# Mutating a minibinder against a HIT domain-containing protein

The target is a HIT domain-containing protein, a member of the histidine triad family. Its binding site is a largely nonpolar patch formed by a short N-terminal helix and nearby loops. All structures and binding outcomes here come from computation, not measurement.

Target sequence: MPCVFCSIASGDLPAHWVARAPDAMAFLPLPASALAPGHTLVVPREHSAGVHDATPAAFTAAGLMIQRVARAMKVALGASGVCVLNASGPGSGQSVAHLHFHVVPHWEDDEYFAWPEPSGRRLEGDLAQALSDAVDA

Starting 80-residue minibinder: MSRAELEYALEYIESTLEAEEEDDPEVEVIMRLSRKSKPELAEFLRANGLIVEVEGDDAPDRPADEKAEYTVIVRRKPKN

Structure prediction before any mutation:
């Protein structure tokens, strides 16, 4: 059963398009989900649930589209910066289980800051080494 | 079509209509769609109180193409 983003990619559902490429697409979220004027979703056309299971090709295509969108925000909207956000997997706040990135424009006089509060979670041990070992596996 | 897909389409249409309602009550949302699910979508939108007109891509010489596009035109019912 295709997800909403798969159906947008196939043309079965409409979207407020920003850009379409063979492997990735960009469109505005529905207004109730918008974080800022010009907030754009970047979505690989190939379905994956999140960053963990995306193919390198799909992930790369999304990265290139993010770059195009961010540059367009500078030119078209006068945005001086962007926040690129992703939530993947249980506990992250992901609402649609198809890999997507929020590209959110910012301006120099913005007081808005979306950085999350520190977690309260504690883990023991050498976390850098543990992660390094897993990355190299 | 899944329920989530139908509800997305409804929200897309209603948010577009809400942006234009006060300026032009005859505003239409036009969607060009490329798959065969248009009867189910049209039925769902009508059940939610919208007027729906479906125009097929009926080009006379077009070969049979299972990916043919069709047009769905949606507006609110006139108020009394």
């Amino acid at each position: 059963m295709p997800c909403v983003f798969c159906s947008i990619a196939s043309g079965d559902l409409p979207a407020h398009w920003v850009a379409r490429a063979p492997d990735a697409m960009a469109f505005l979220p529905l207004p109730a989900s918008a974080l800022a004027p010009g907030h754009t979703l970047v979505v690989p056309r190939e379905h994956s649930a999140g960053v963990h299971d995306a193919t390198p090709a799909a992930f790369t295509a999304a990265g290139l589209m993010i770059q195009r969108v961010a540059r367009a925000m500078k030119v078209a909207l006068g945005a001086s910066g962007v926040c690129v956000l992703n939530a993947s997997g249980p506990g992250s706040g992901q609402s649609v289980a198809h890999l997507h990135f929020h590209v959110v424009p910012h301006w120099e006089d913005d007081e808005y800051f979306a950085w999350p509060e520190p977690s309260g979670r504690r883990l023991e041990g050498d976390l850098a080494q543990a992660l390094s070992d897993a990355v190299d596996a | 079509m899944s329920r989530a897909e139908l509800e997305y389409a409804l929200e897309y249409i209603e948010s577009t209509l809400e942006a234009e309602e006060e300026d032009d009550p005859e505003v239409e949302v036009i969607m060009r769609l490329s798959r065969k699910s248009k009867p189910e979508l049209a039925e769902f939108l009508r059940a939610n109180g919208l007027i729906v007109e479906v125009e097929g891509d009926d080009a006379p010489d077009r070969p049979a193409d299972e990916k043919a596009e069709y047009t769905v035109i949606v507006r609110r019912k006139p108020k009394n």

The binder lays its first helix across target Val4, Leu13, Pro14 and Leu30, while a strand and the following loop reach toward target Gly11. Each mutant is made from, and compared with, the best design so far. Residues belong to the binder unless marked as the target's.

## Mutant 1

What follows from glutamate 5 to tryptophan, tyrosine 12 to tryptophan, methionine 31 to tyrosine and arginine 35 to glutamate? Glu5 hydrogen-bonds to target Ser7, Tyr12 and Met31 touch target Pro14, and Arg35 has no steady partner.

Predicted affinity decreases sharply, and no reliable binding mode emerges. Three larger rings may overcrowd the interface.

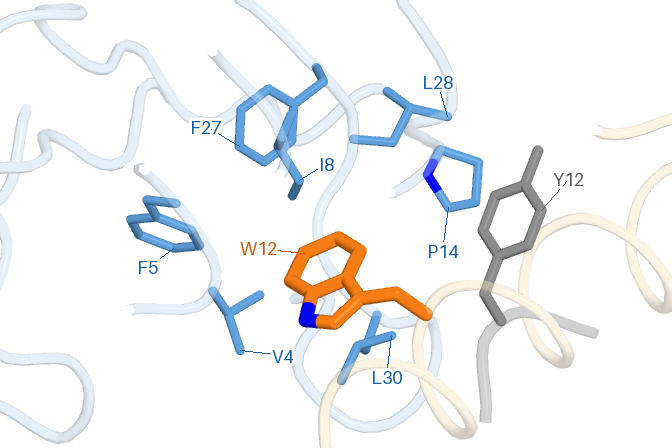
Tyrosine 12 to tryptophan, with the old side chain gray, the new one orange and target residues, including Pro14 and Leu30, blue. Only one of the repeated predictions is pictured each time, with dashes for its possible hydrogen bonds; some don't hold up in repeat predictions, and the text doesn't count them.

## Mutant 2

How do glutamate 11 to isoleucine, tyrosine 12 to leucine and methionine 31 to glutamate fare? Glu11 and Tyr12 rest against target Leu30, and Met31 against target Pro14.

There is a large decrease in predicted affinity. The binder cannot be placed confidently, perhaps because it loses a ring and brings charge to a nonpolar patch.

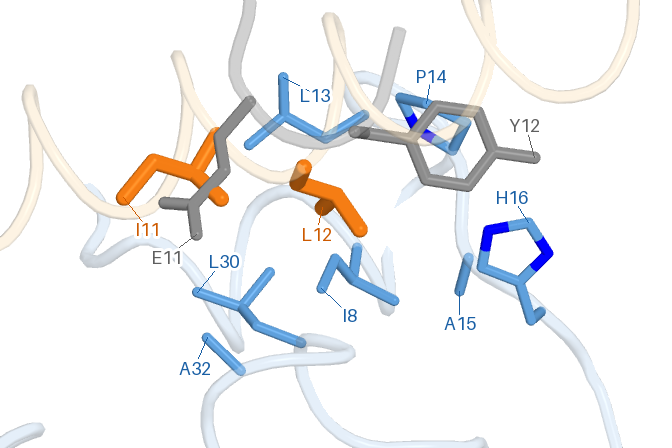
Tyrosine 12 to leucine and glutamate 11 to isoleucine, near target Pro14 and Leu30.

## Mutant 3

What about tyrosine 8 to phenylalanine, glutamate 11 to tyrosine and methionine 31 to arginine? Tyr8 nestles among target Val4, Ile8, Leu13 and Leu30 and hydrogen-bonds to the target's Pro14 backbone. Glu11 and Met31 border that patch.

Predicted affinity decreases greatly, leaving the pose uncertain. Phenylalanine lacks the hydroxyl for that bond, though the other mutations may share the blame.

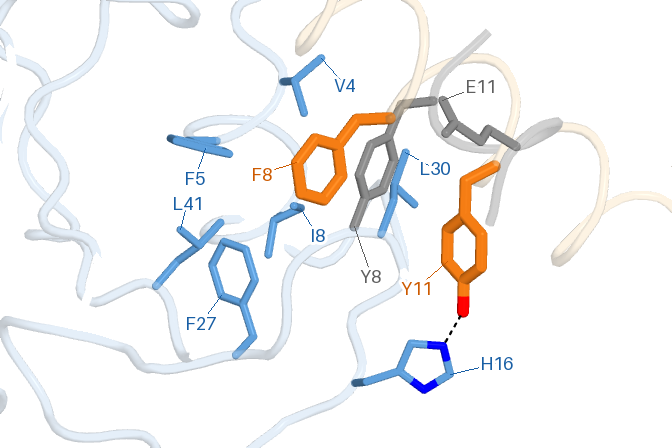
Tyrosine 8 to phenylalanine and glutamate 11 to tyrosine, near target Ile8 and Leu30.

## Mutant 4

What comes of serine 2 to methionine, tyrosine 8 to phenylalanine and tyrosine 12 to threonine? Ser2 has no steady contact, while both tyrosines meet target Pro14 and Leu30.

A steep decrease in predicted affinity follows, with no dependable pose. Losing one tyrosine's hydroxyl and the other's ring probably undermines the interface's center.

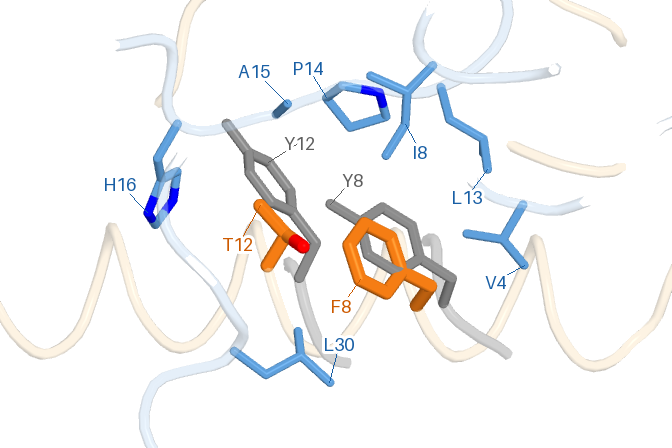
Tyrosine 8 to phenylalanine and tyrosine 12 to threonine, near target Leu13 and Pro14.

## Mutant 5

How does the binder respond to tyrosine 12 to phenylalanine, serine 34 to threonine and serine 37 to alanine? Tyr12 covers target Pro14, Ala15, His16 and Leu30. In the loop, Ser34 shares a backbone hydrogen bond with target Gly11, and Ser37 grazes target Asp12.

Predicted affinity increases, and all three mutations are carried forward. Phe12 and Thr34 preserve the old contacts, Ala37 has none, and Arg35 gains packing and a backbone hydrogen bond with target Gly11. A better-seated loop may explain the gain.

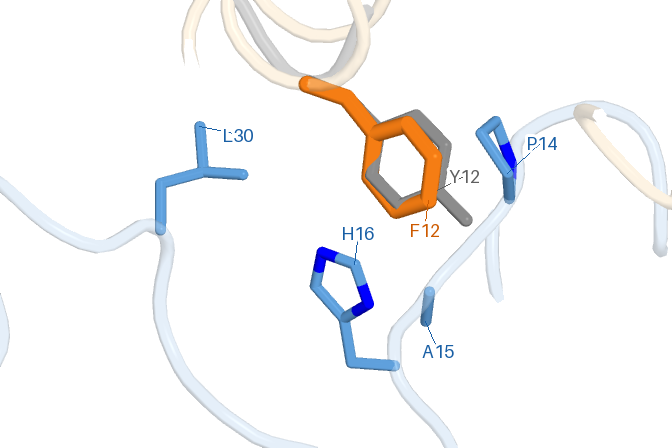
Tyrosine 12 to phenylalanine, near target Pro14, Ala15, His16 and Leu30.

## Mutant 6

What happens with tyrosine 8 to isoleucine, alanine 9 to leucine and glutamate 11 to phenylalanine? Tyr8 fills the nonpolar patch, Ala9 brushes target Leu13, and Glu11 meets target Leu30.

Predicted affinity decreases steeply, and no clear pose remains. Added hydrophobicity apparently cannot replace the shape and hydrogen bond of Tyr8.

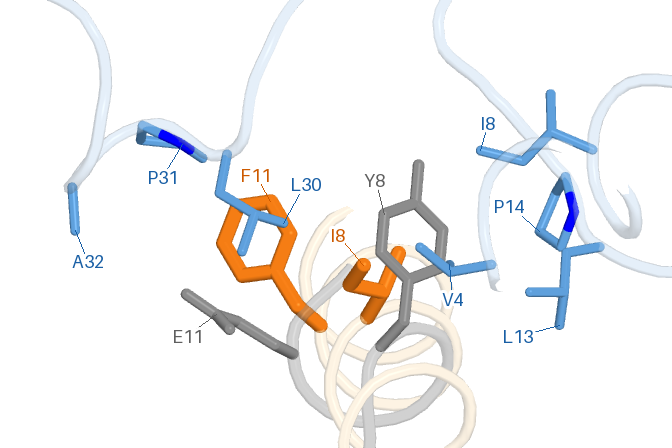
Tyrosine 8 to isoleucine and glutamate 11 to phenylalanine, near target Leu13 and Leu30.

## Mutant 7

Where do serine 2 to threonine, glutamate 11 to arginine and threonine 34 to isoleucine lead? Ser2 is unengaged, Glu11 touches target Leu30, and Thr34 bonds to target Gly11.

They bring a large decrease in predicted affinity. Thr2 grazes target Pro2 and Arg11 still reaches target Leu30, but positions 34 and 35 lose their backbone bonds to target Gly11. Tyr8 and Leu33 also lose packing against target Pro14, suggesting that a disturbed loop loosens the core.

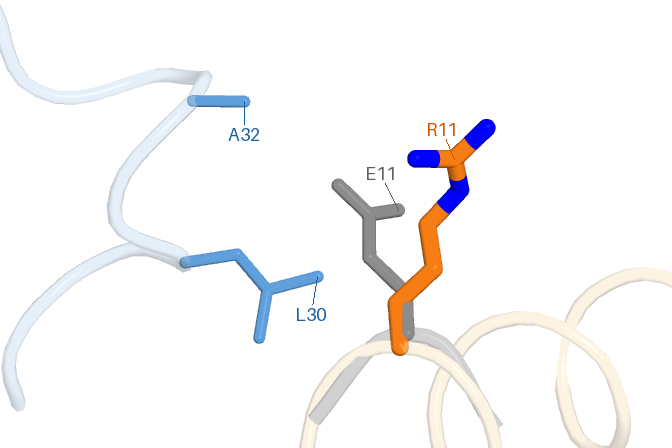
Glutamate 11 to arginine, near target Leu30 and Ala32.

## Mutant 8

What is the effect of glutamate 5 to isoleucine, phenylalanine 12 to methionine and leucine 33 to alanine? Glu5 and Leu33 contact target Leu13, while Phe12 and Leu33 contact target Pro14.

Predicted affinity decreases markedly, without a trustworthy pose. Methionine and alanine probably cover target Pro14 less well.

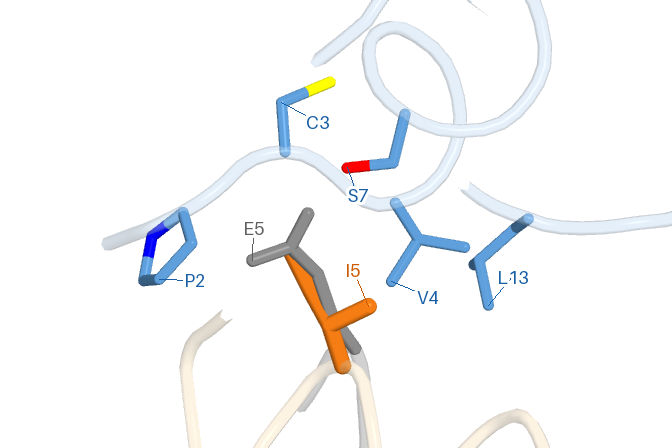
Glutamate 5 to isoleucine, near target Val4, Ser7 and Leu13.

## Mutant 9

What results from phenylalanine 12 to tyrosine, arginine 35 to glutamate, proline 60 to tyrosine and alanine 68 to serine? Phe12 covers target Pro14, Arg35 engages target Ser10, Gly11 and Asp12, and the others lack steady contacts.

Predicted affinity is about unchanged, and the mutations are not kept. Tyr12 matches the contacts of Phe12. Glu35 loses the hydrogen bonds and puts like charge near target Asp12, so the contacts do not explain this tolerance.

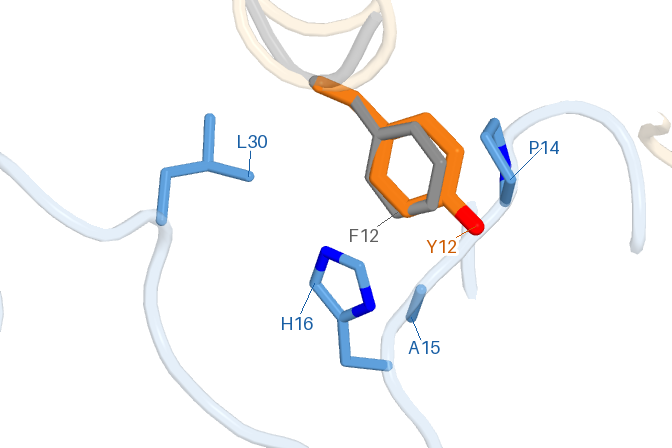
Phenylalanine 12 to tyrosine, near target Pro14 and His16.

## Mutant 10

How about phenylalanine 12 to tyrosine, threonine 34 to serine and proline 39 to alanine? Phe12 lies over target Pro14, Thr34 bonds to target Gly11, and Pro39, in the second helix, has no partner.

Predicted affinity holds roughly level, so the best design so far stands. Ser34 loses the bond, but new packing by Val29 on target Pro14 and Met31 on target Asp12 and Leu13 may compensate. Either ring seems acceptable at position 12.

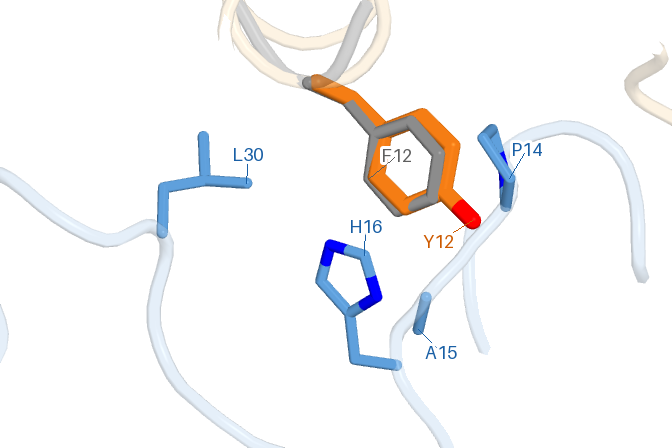
Phenylalanine 12 to tyrosine, near target Ala15 and Leu30.

## Mutant 11

What do methionine 1 to tyrosine, glutamate 11 to isoleucine, serine 15 to valine and threonine 34 to glutamine do? The old residues meet target Leu13, Leu30, Pro31 and Gly11, respectively.

They greatly decrease predicted affinity, and the pose becomes unreliable. Two β-branched residues, which helices tend to disfavor, may contribute.

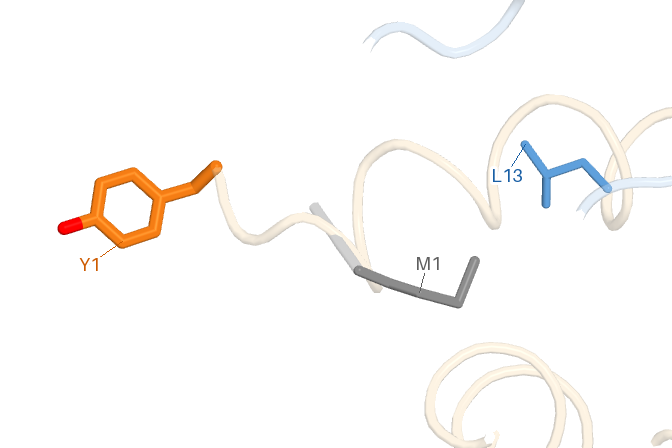
Methionine 1 to tyrosine near target Leu13, with the mutant laid onto the earlier design's pose.

## Mutant 12

How do glutamate 5 to tyrosine, glutamate 11 to tryptophan, serine 15 to valine and threonine 34 to asparagine perform? These positions contact target Ser7, Leu30, Pro31 and Gly11, respectively.

The decrease in predicted affinity is large. No convincing pose appears, possibly because bulkier side chains hold the helix off the target.

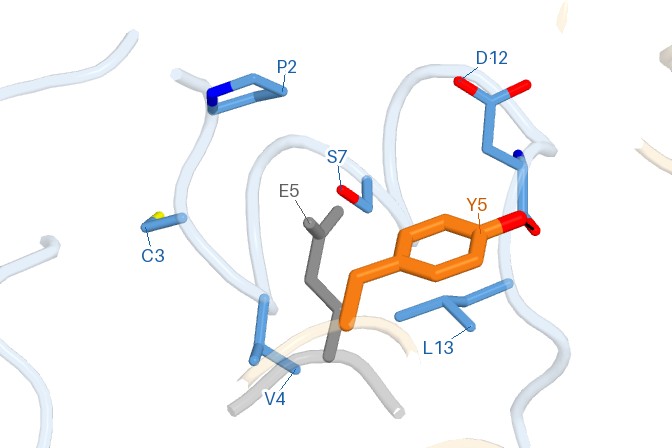
Glutamate 5 to tyrosine, near target Val4, Ser7 and Leu13.

## Mutant 13

What follows glutamate 11 to aspartate, phenylalanine 12 to isoleucine, threonine 16 to tryptophan and glutamate 69 to arginine? Glu11 and Phe12 lean on target Leu30, Thr16 skims target His16, and Glu69 skims target Arg20.

Predicted affinity decreases sharply, with no settled pose. Loss of the ring at 12 is a plausible cause, as is repulsion between Arg69 and target Arg20.

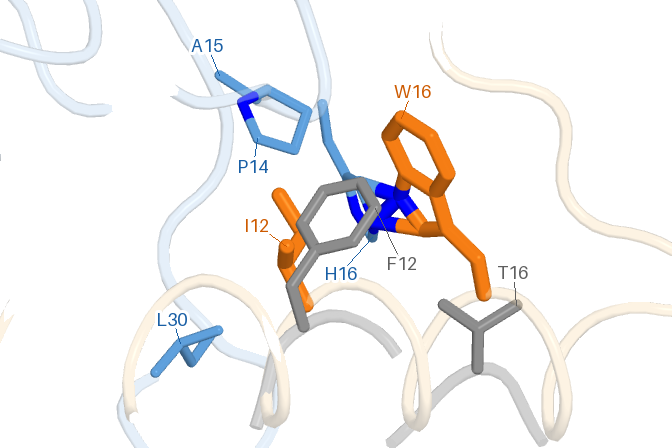
Phenylalanine 12 to isoleucine and threonine 16 to tryptophan, near target Pro14 and His16.

## Mutant 14

What about serine 2 to tyrosine, glutamate 5 to leucine and tyrosine 8 to leucine? Ser2 has no steady partner, while Glu5 and Tyr8 both touch target Val4 and Leu13.

Predicted affinity decreases by a wide margin, and placement is uncertain. Leucine offers neither the ring nor the hydroxyl of Tyr8, which likely matters.

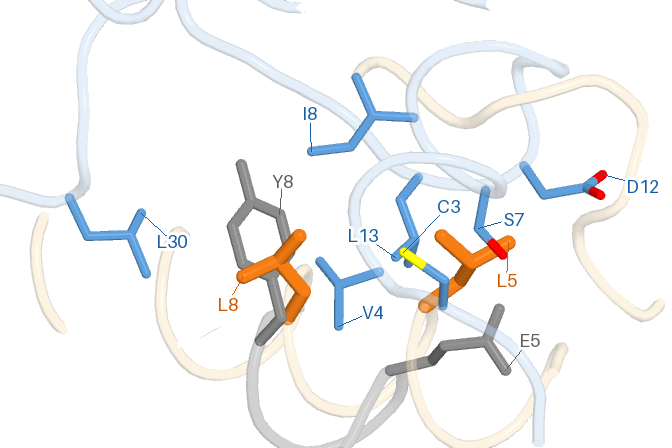
Tyrosine 8 to leucine and glutamate 5 to leucine near target Val4 and Leu13, laid onto the earlier design's pose.

## Mutant 15

How do alanine 4 to glutamate, lysine 38 to phenylalanine, aspartate 61 to valine and threonine 71 to glutamate fare? Ala4 brushes target Val4, Lys38 forms a salt bridge with target Asp12, and the others lack steady contacts.

Predicted affinity decreases. The salt bridge disappears and Arg35 releases target Gly11, apparently outweighing a new hydrogen bond between Thr16 and target His16.

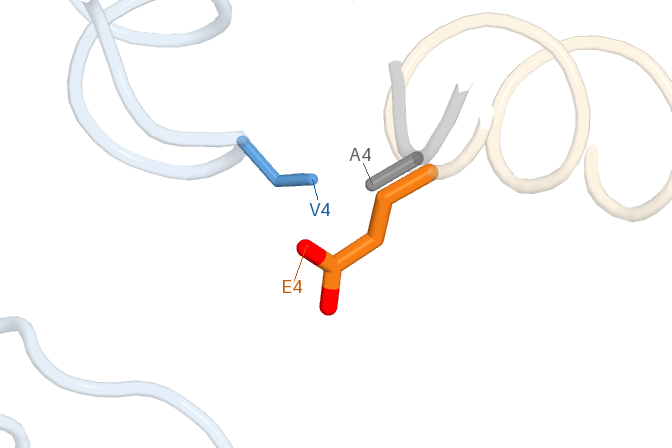
Alanine 4 to glutamate, near target Val4.

## Mutant 16

What comes of glutamate 5 to alanine, leucine 6 to lysine, threonine 16 to aspartate and aspartate 24 to asparagine? Glu5 touches target Val4 and Leu13 and bonds to target Ser7. Thr16 grazes target His16, and the others are unengaged.

An increase in predicted affinity follows, and all four mutations are kept. Asp16 hydrogen-bonds to target His16, Arg35 forms a salt bridge with target Asp12, and Ser2 meets target Met1. These gains may outweigh the faint contacts of Ala5 and the loss of binder Met1 from target Leu13.

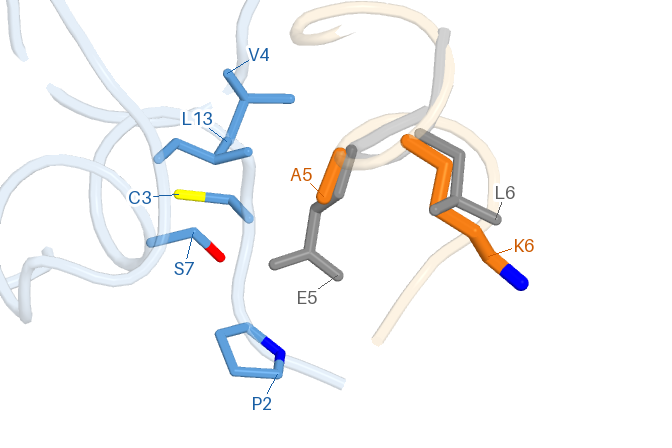
Glutamate 5 to alanine and leucine 6 to lysine, with target Val4, Ser7 and Leu13.

## Mutant 17

What happens with alanine 5 to valine, aspartate 16 to serine, leucine 33 to tyrosine and arginine 35 to asparagine? Ala5 skims target Val4, Asp16 bonds to target His16, Leu33 covers target Leu13 and Pro14, and Arg35 pairs with target Asp12.

Predicted affinity decreases greatly. Val5 packs more closely, but Tyr33 makes only glancing contact, and the bonds to target His16, Asp12 and Gly11 vanish. The larger ring may displace the strand and loop.

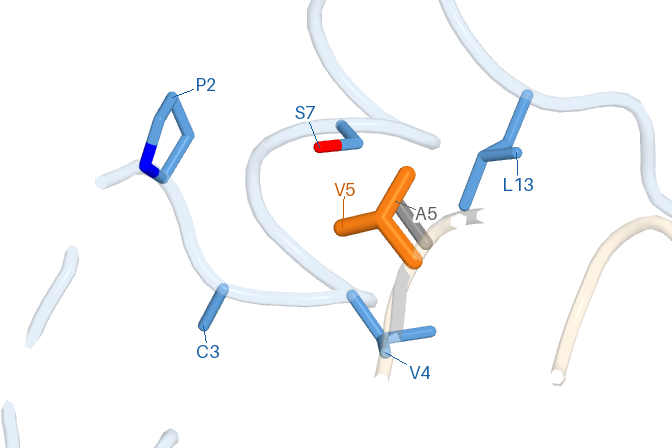
Alanine 5 to valine, near target Val4, Ser7 and Leu13.

## What this target wants

The best design overall is mutant 16, which includes the mutations of mutant 5 and has far higher predicted affinity than the start.

Final sequence: MSRAAKEYALEFIESDLEAEEEDNPEVEVIMRLTRKAKPELAEFLRANGLIVEVEGDDAPDRPADEKAEYTVIVRRKPKN

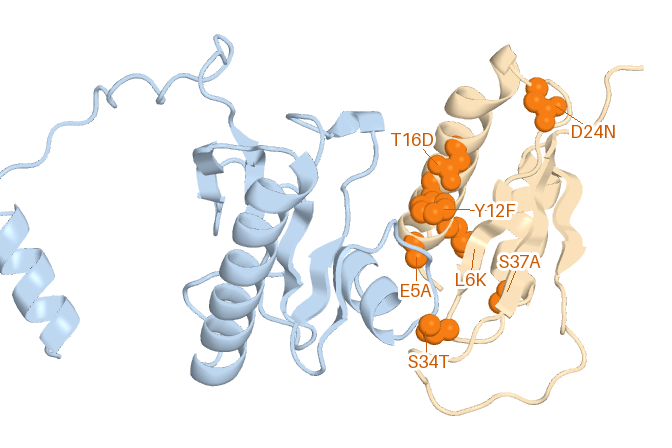
The final complex, with the target pale blue, the binder pale orange and side chains that differ from the start as orange spheres.

The predictions favor an aromatic core: tyrosine at 8, bonded to the target's Pro14 backbone, and phenylalanine or tyrosine at 12. Nonpolar Met31 and Leu33 complete the cover over target Leu13 and Pro14, while Glu11 and Ser15 meet target Leu30 and Pro31.

At the rim, they favor a hydrogen-bond partner for target His16, such as Asp16, a backbone at 34 and 35 that pairs with target Gly11, and positive charge near target Asp12, although one mutant tolerates Glu35. Alanine suffices at 5.

They disfavor replacing Tyr8, removing the ring at 12, substituting Glu11 or Leu33, and putting bulky hydrophobic residues at 5. Each of these changes comes bundled with others, so its individual cost remains an inference.